Student: Which surface of the target does this binder cover? The target is a DUF2922 domain-containing protein from Eubacteriales, possibly just one domain of it.

Target: MAKSLIMVFQNEAGKNVSISIPNVKDEITENDVKVVMQNIIEKNIFTSTGGDLITIMSAQVVNRDVQELSVR

The starting nanobody, numbered sequentially along its chain: QVQLQESGGGLVQAGGSLRLSCTVSGRTFSLGYLGWFRQAAGKGREFVAAMFIASDTTYHTDSVKGRFTISKDSAKNTMYLQMNSLKPEDTAVYYCAHQLYTPGSPYDFGGGNWGQGTQVTVSS

Predicted structure:
């Protein structure tokens, strides 16, 4: 099963912007995520339509299960 | 602080193989990359290969694809670059590096931590 890390930031225009990392390990700690999110803001390397990312809002790990249905 | 040490470089004939090792010490972050770069004399440093630590995702530049394989041994805190079918144009100083995840490409570790480099020389 693939897990995705979803990191939510607020930009200079006050809009939420999400960055996703696919295929993450179960061993990801909250501190690891916080360090990465702070680094993304500090490096100022991500451009959004509403300006730079300035605030950490939330993060979650999403686990998806897919069951293919026979419809043909 | 992350510290990196390359080893395994040397002189090899064209068509030969070498395996480079990168021993990683200090704090590493699972949401980061380990990678290999090289710099030939008189040229800029170029991307060779990388892997995302938290997954099995690997990246290779086109010129080494199918010849070089990046791997890791987490128990030994060591990353490897297996270099097969070596060519004279692979001659360079090879560096290993570590960088925290960025939303950009894994192809530029400008803000990361770097090893001292190991010389690989491929003779014709």
């Amino acid at each position: 099963m693939a897990k995705s890390l979803i990191m939510v930031f607020q930009n200079e225009a006050g809009k939420n912007v999400s960055i996703s990392i696919p295929n993450v390990k179960d061993e990801i700690t909250e501190n690891d995520v916080k360090v990465v999110m702070q680094n993304i803001i500090e490096k100022n390397i991500f451009t959004s339509t509403g300006g730079d990312l300035i605030t950490i809002m939330s993060a979650q790990v999403v686990n998806r299960d897919v069951q293919e249905l026979s419809v043909r | 602080q992350v510290q990196l040490q390359e080893s395994g470089g040397g002189l090899v004939q064209a068509g030969g193989s070498l395996r480079l090792s990168c021993t990683v010490s200090g704090r590493t972050f699972s949401l980061g990359y380990l990678g290999w770069f090289r710099q030939a004399a008189g040229k800029g440093r170029e991307f060779v290969a990388a892997m995302f630590i938290a997954s099995d995702t690997t990246y290779h530049t086109d010129s080494v694809k199918g010849r070089f394989t990046i791997s890791k041994d987490s128990a030994k805190n060591t990353m490897y670059l297996q270099m097969n079918s070596l060519k004279p144009e692979d001659t360079a100083v090879y560096y290993c590096a570590h960088q925290l995840y960025t939303p950009g490409s894994p192809y530029d570790f400008g803000g990361g931590n770097w090893g001292q480099g190991t010389q690989v020389t491929v003779s014709s």

Tutor: It covers a largely hydrophobic patch where the target's helix, from Asp32 to Lys43, lies beside strands carrying Leu5, Ile19 and Ile21. The binder's CDR1 meets the start of that helix, CDR2 follows the strand toward the target's Lys25, and CDR3 reaches toward its Ile45 and Phe46. All the structures and outcomes we discuss come from computer prediction, not measurement.

Student: What happens with the binder replacements S55D/T102N/P103L?

Tutor: They are predicted to be very damaging. Originally the binder's Ser55 rests against the target's Asn23, Thr102 against Ile45, and Pro103 among Ile19, Ile40, Ile45 and Phe46. The candidate has no reliable placement on the target, so its contacts are unknown and no single replacement can be blamed.

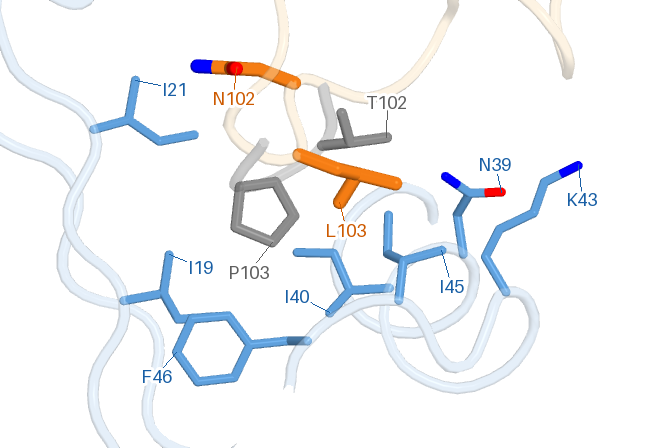
P103L and T102N overlaid on the earlier pose near the target's Ile19, Ile40, Ile45 and Phe46, with old side chains gray, new ones orange and target residues blue. The close-ups each come from a single predicted structure, whose polar contacts are dashed; the discussion ignores those that don't recur across predictions.

Student: And L100P/P103I?

Tutor: This pair is also predicted to be very harmful. The binder's Leu100 lay against the target's Asn39, and Pro103 in its hydrophobic patch, but now no dependable pose emerges. Proline restricts the backbone, so adding one and removing another may reshape CDR3.

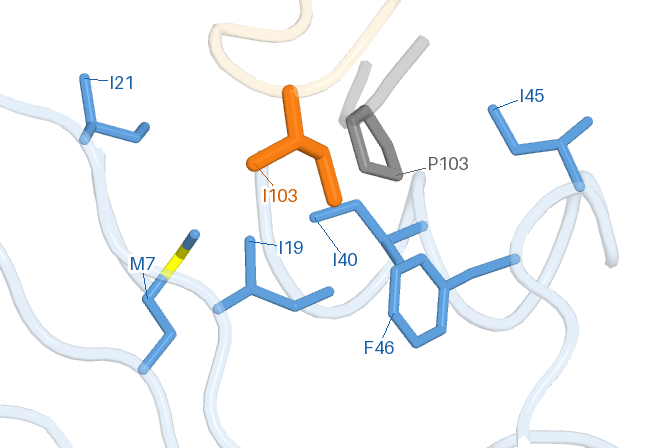
P103I overlaid on the earlier pose beside the target's Ile19, Ile40, Ile45 and Phe46.

Student: What about L100N alone?

Tutor: It is predicted to be damaging, and the binder's position becomes uncertain. Although the neighbouring target residue, Asn39, is polar, a polar side chain is no substitute here. Leucine's nonpolar bulk probably helps seat CDR3 against the helix.

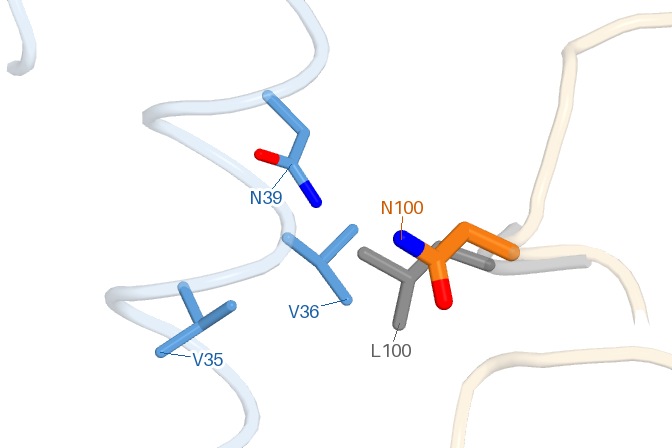
L100N near the target's Val35, Val36 and Asn39.

Student: How does L31P/T57D/P103G fare?

Tutor: It is predicted to be severely harmful, with no trustworthy pose. The binder's Leu31 sat among the target's Leu5, Ile28, Asp32, Val33 and Val36, while Thr57 only grazed Asn23. Shortening Leu31 and stripping away the Pro103 ring plausibly weakens hydrophobic anchors in both CDR1 and CDR3.

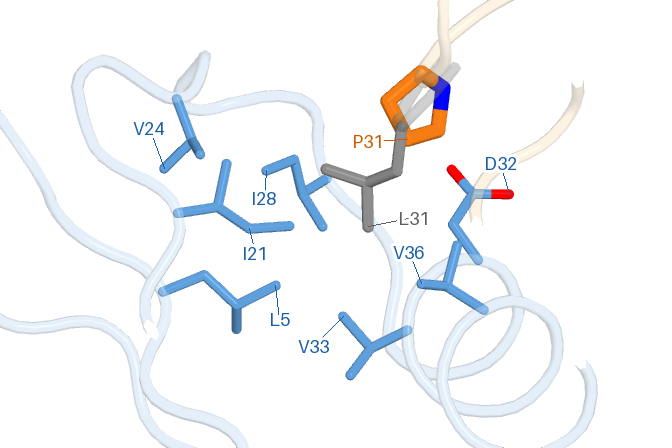
L31P overlaid on the earlier pose among the target's Leu5, Ile28, Val33 and Val36.

Student: What does F29N/D56E do?

Tutor: The prediction is that it is advantageous, and it becomes the best design so far. The binder's Phe29 leaned on the target's Val35, whereas Asn29 lies against Asp32 and hydrogen bonds to its backbone. The binder's Tyr101 also gains contact with the target's Met7. Neither Asp56 nor Glu56 holds a consistent contact, so the new hydrogen bond is an attractive explanation, though the replacements are not separated.

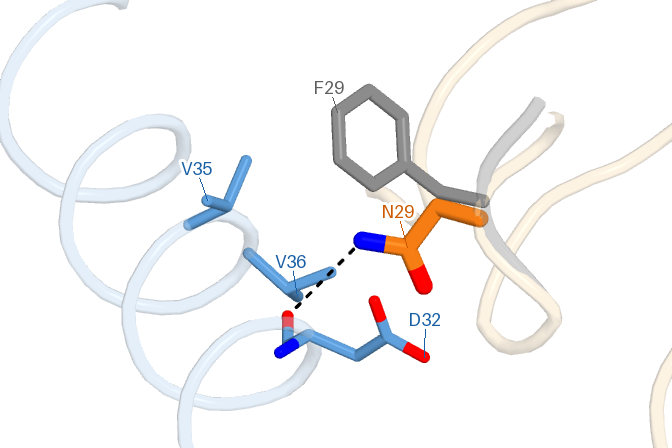
F29N beside the target's Asp32, Val35 and Val36.

Student: Building on that, what about L31Y/S55T?

Tutor: The pair is predicted to be highly damaging. The binder's Leu31 filled a hydrophobic pocket and Ser55 touched the target's Asn23, but this candidate cannot be placed with confidence. Tyrosine may be too large for the pocket, while threonine adds only a methyl group to serine.

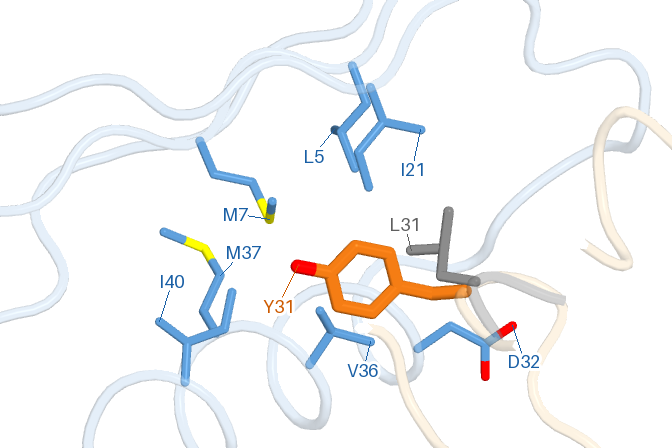
L31Y overlaid on the earlier pose near the target's Leu5, Met7, Ile21 and Val36.

Student: And N29W/S30D?

Tutor: These are predicted to do great harm, leaving no credible pose. The binder's Asn29 had its hydrogen bond to the target's Asp32, and Ser30 brushed Ile28 and Asp32. Tryptophan removes that amide, and aspartate brings negative charge toward an already acidic region. Either could matter.

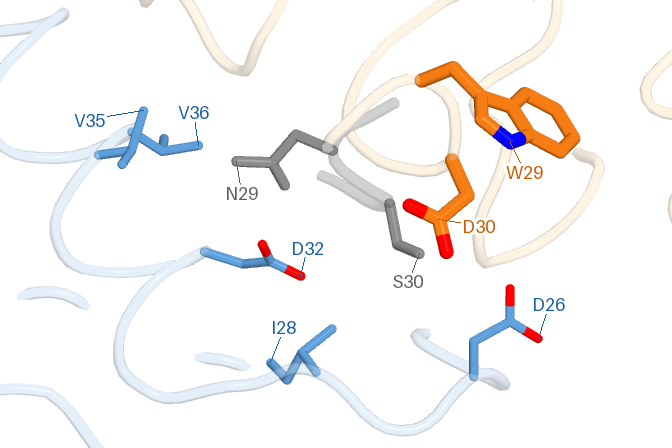
N29W and S30D overlaid on the earlier pose near the target's Asp26, Ile28 and Asp32.

Student: What is the effect of Y101L?

Tutor: It is predicted to be harmful. The binder's Tyr101 spans the target's Met7, Ile19, Ile21, Val36 and Ile40, but leucine keeps only Ile21. The binder's Leu100 also loses the target's Val35, and Pro103 loses Ile40. In this version of the loop, the smaller side chain seems to leave the groove between helix and strands underfilled.

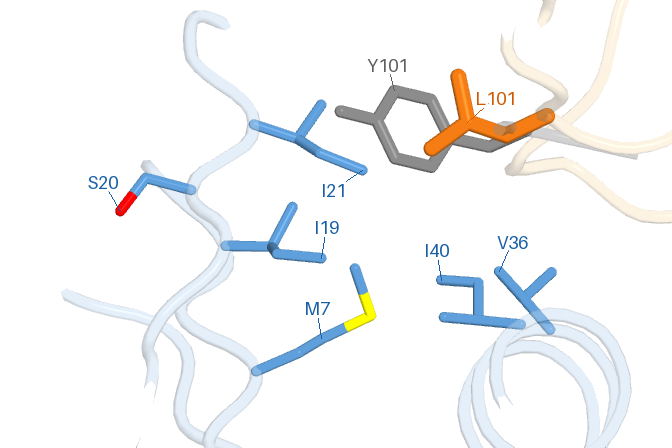
Y101L amid the target's Met7, Ile19, Ile21, Val36 and Ile40.

Student: How about G111N?

Tutor: It is predicted to be tolerated, with little change, and is not kept. The binder's Gly111 has no regular partner, and asparagine only skims the target's Lys43, which suggests a peripheral position.

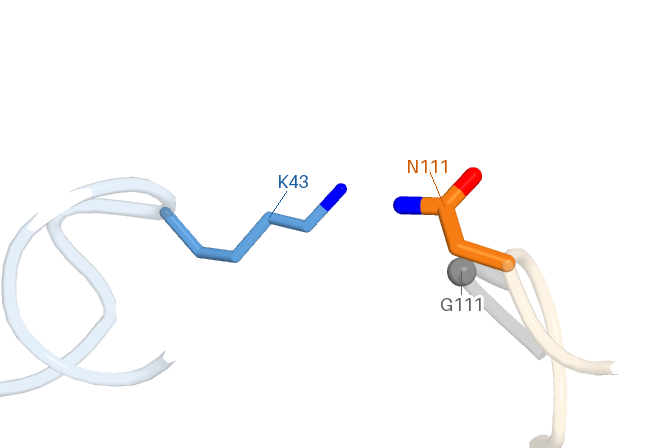
G111N with the target's Lys43.

Student: What comes of S30D/S55I/Y101M?

Tutor: The combination is predicted to be damaging, and its pose is unresolved. It puts an acid where the binder's Ser30 brushed the target's Asp32, a branched hydrophobe where Ser55 met Asn23, and a flexible chain where Tyr101 filled the groove. Their effects cannot be untangled.

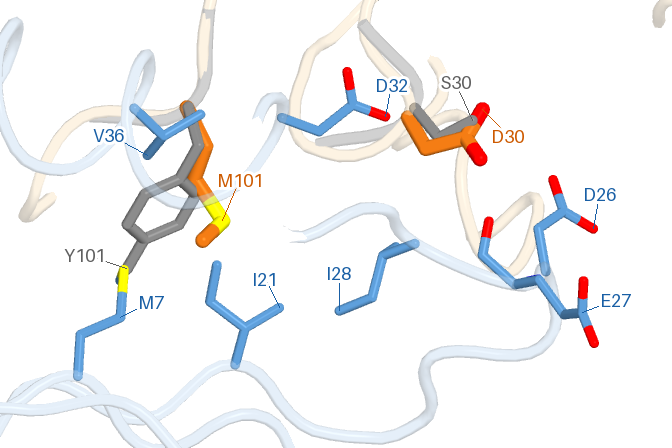
Y101M and S30D overlaid on the earlier pose near the target's Met7, Ile21, Asp26 and Asp32.

Student: And F52Y/S55A?

Tutor: These are predicted to be harmless, with no clear gain. Like Phe52, the binder's Tyr52 touches the target's Ile21, and it adds contact with Asn23 and hydrogen bonds to the backbone of Pro22 and Asn23. Ala55 still meets Asn23. However, the binder's Ala54 swaps its backbone hydrogen bond with the target's Lys25 for simple contact, Leu31 trades Leu5 for Val24, and Tyr101 loses Met7. Gains and losses appear to cancel, and neither replacement is kept.

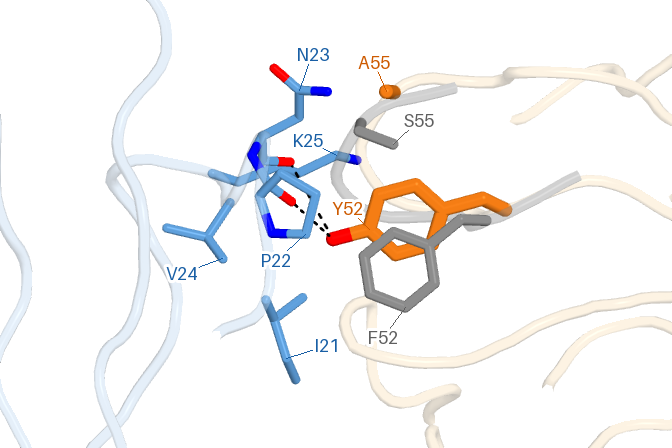
F52Y and S55A along the target's Ile21, Pro22, Asn23 and Lys25.

Student: What about A54S/S55T/Y101F?

Tutor: The set is predicted to be tolerated, though it is not adopted. The binder's Ser54 still hydrogen bonds to the target's Lys25 backbone, Thr55 stays against Asn23, and Phe101 keeps the hydrophobic contacts of tyrosine. The hydroxyl of Tyr101 therefore looks dispensable.

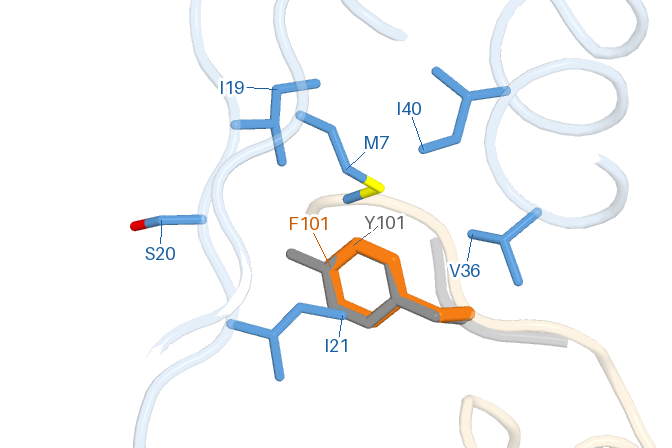
Y101F among the target's Met7, Ile19, Ile21, Val36 and Ile40.

Student: What does T28I do in the binder's CDR1?

Tutor: It is predicted to be helpful, and joins F29N/D56E in the best design so far. Neither threonine nor isoleucine here touches the target consistently, so direct contact does not explain it. A salt bridge appears between the binder's framework Lys72 and the target's Asp26, perhaps through a small shift in how the binder sits.

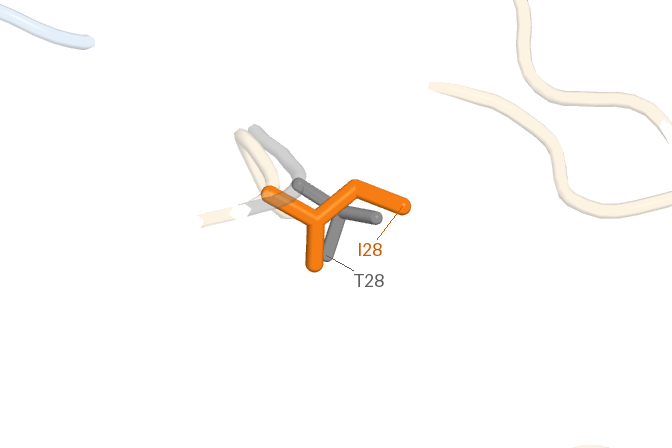
T28I, with no target residue close enough to be drawn.

Student: How does G111N behave on this background?

Tutor: Again it is predicted to be harmless, and it is left out. This time the binder's Gly111 grazes the target's Lys43 and asparagine does not, so that contact looks incidental.

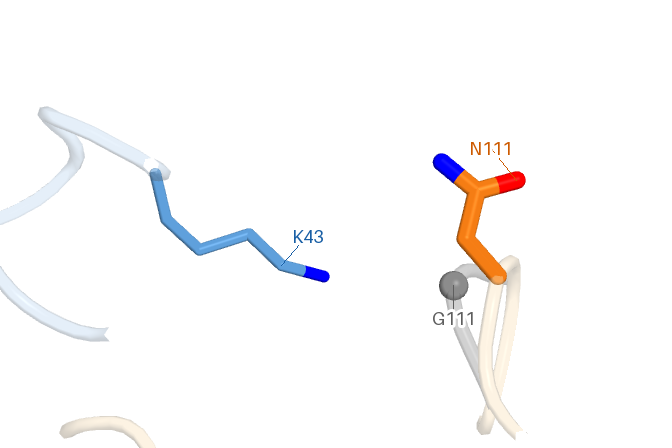
G111N shown with the target's Lys43.

Student: And N29Q/S55H?

Tutor: The prediction here is very damaging. The binder's Gln29 only brushes the target's Asp32, without the hydrogen bond that Asn29 made. His55 retains serine's contact with Asn23, but the Lys72 salt bridge to the target's Asp26 disappears. Glutamine's extra methylene may misplace the amide, although histidine's bulk could contribute too.

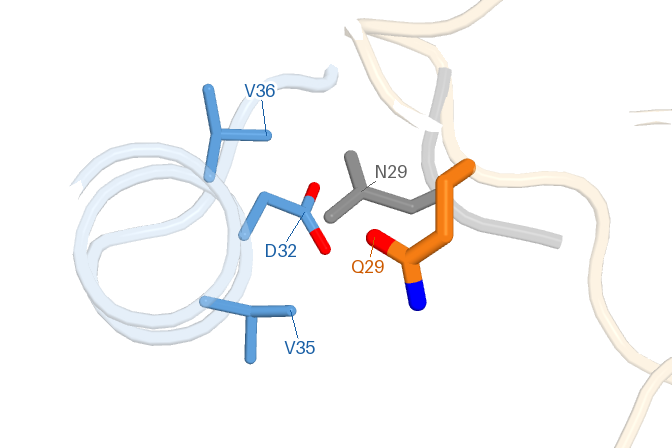
N29Q beside the target's Asp32, Val35 and Val36.

Student: What happens with S55T/G111N?

Tutor: They are predicted to be tolerated, leaving the best design so far unchanged. The binder's Thr55 touches the target's Val24 as well as Asn23, Asn111 skims Lys43 as glycine did, and Glu56 forms a salt bridge with Lys25. These extra contacts bring no clear benefit. Threonine's acceptance does point to L31Y as the likelier problem in L31Y/S55T.

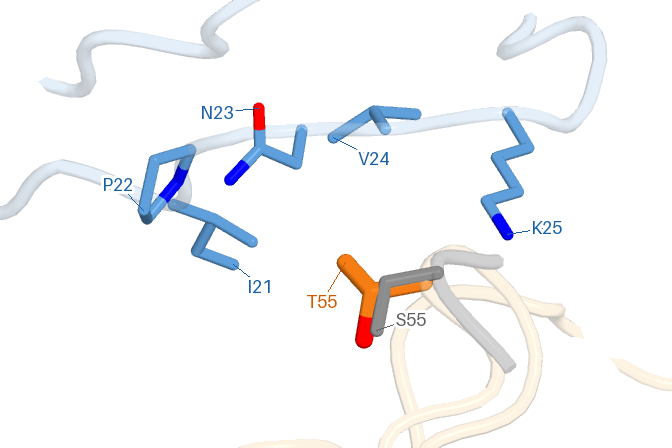
S55T next to the target's Asn23, Val24 and Lys25.

Student: How about S30E/F52G/T102I?

Tutor: This candidate is predicted to be harmful. Glycine gives up the contact between the binder's Phe52 and the target's Ile21. Glu30 grazes Asp32, where serine brushed the loop from Asp26 to Ile28, and Ile102 keeps threonine's contact with Ile45. The binder's Ala54 loses its backbone hydrogen bond, Tyr101 loses the target's Ile19, and Lys72 leaves Asp26 to approach the like-charged Lys25. Losing the ring may unsettle CDR2, but that effect is not isolated.

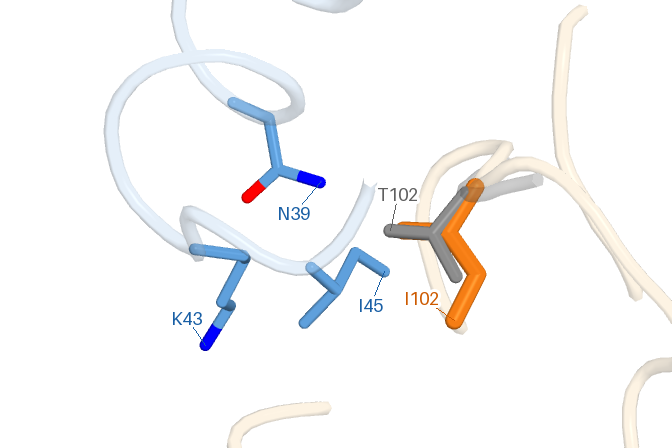
T102I near the target's Asn39, Lys43 and Ile45.

Student: And A54V/S55L/Y101M?

Tutor: It is predicted to be strongly damaging, with no convincing placement. The binder's Ala54 made backbone hydrogen bonds to the target's Lys25 and Asp26, Ser55 met Asn23, and Tyr101 occupied the groove. Larger side chains may crowd the CDR2 turn, and methionine may fill the groove less well.

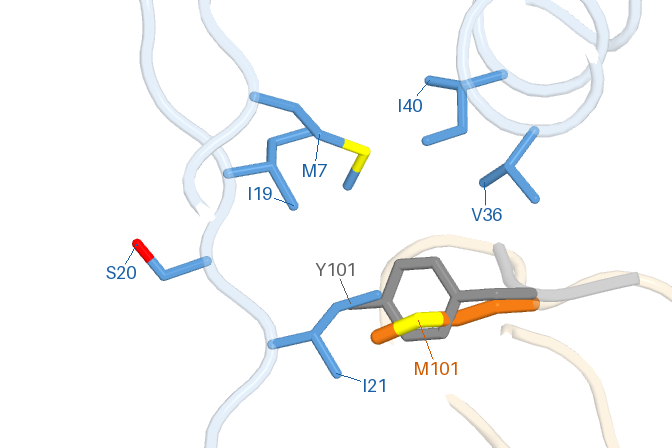
Y101M overlaid on the earlier pose among the target's Met7, Ile19, Ile21, Val36 and Ile40.

Student: What does Y101L/P103L/Y107E do?

Tutor: Together they are predicted to be advantageous, and all three are kept. The binder's Leu101 gives up the target's Met7, Ile19 and Ile40, retains Ile21 and Val36, and makes a hydrogen bond from its backbone to Asn39. Leu103 covers Ile19, Ile40 and Phe46 as proline did, while position 107 has no lasting contact before or after. The binder's Ser30 now rests on the target's Asp26, and Thr102 on Lys43.

Y101L alone was harmful on an earlier background, and P103L appeared in a very damaging candidate, so context matters. Removing proline may let the loop settle differently around Leu101, but Y107E or the T28I background could also play a part.

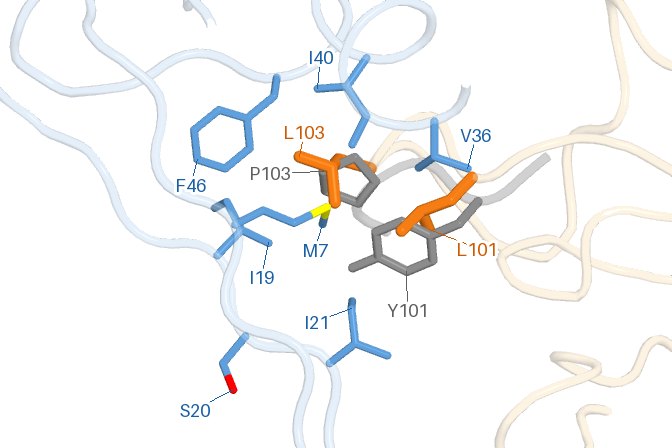
Y101L and P103L against the target's Ile19, Ile21, Val36, Ile40 and Phe46.

Student: Which design comes out best overall?

Tutor: That one, carrying T28I/F29N/D56E/Y101L/P103L/Y107E. It is predicted to be far better than the start, although its modelled interface is only moderately confident.

Its sequence is: QVQLQESGGGLVQAGGSLRLSCTVSGRINSLGYLGWFRQAAGKGREFVAAMFIASETTYHTDSVKGRFTISKDSAKNTMYLQMNSLKPEDTAVYYCAHQLLTLGSPEDFGGGNWGQGTQVTVSS

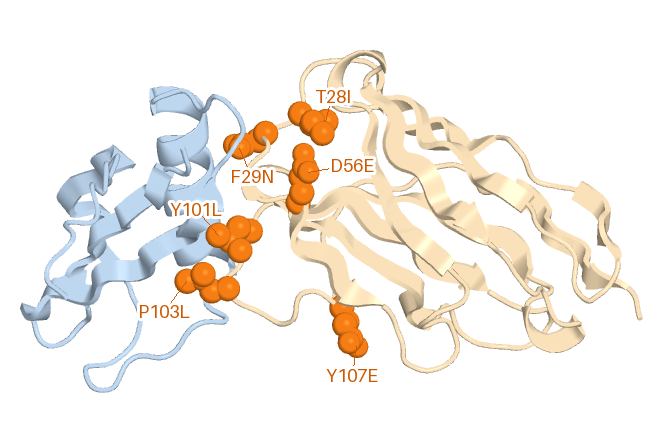
The whole final complex, with the target pale blue, the binder pale orange and side chains that differ from the start as orange spheres.

Student: So what does this target want from a binder?

Tutor: The predictions favor hydrophobic anchors with polar contacts around them. The binder's Leu31 fits among the target's Leu5, Ile28, Val33 and Val36, an aromatic ring at 52 covers Ile21, and Leu100 lies against Asn39. Binder positions 101 and 103 are best chosen together to cover the target's Ile19, Ile21, Val36, Ile40 and Phe46: an aromatic ring with proline, or paired leucines alongside Glu107 as in the best design.

At the rim, they favor the binder's Asn29 for its hydrogen bond to the target's Asp32 backbone, and small residues at 54 and 55 beside Asn23 and Lys25. The final model also has salt bridges from the binder's Arg27, Glu56 and Lys72 to the target's Asp32, Lys25 and Asp26, respectively.

They argue against asparagine at binder position 100, and against leucine at 101 without supporting changes. With less certainty, because these came in combinations, they also disfavor proline or tyrosine at 31, larger residues in place of Asn29, acids at 30, glycine at 52 and bulky side chains at 54 or 55.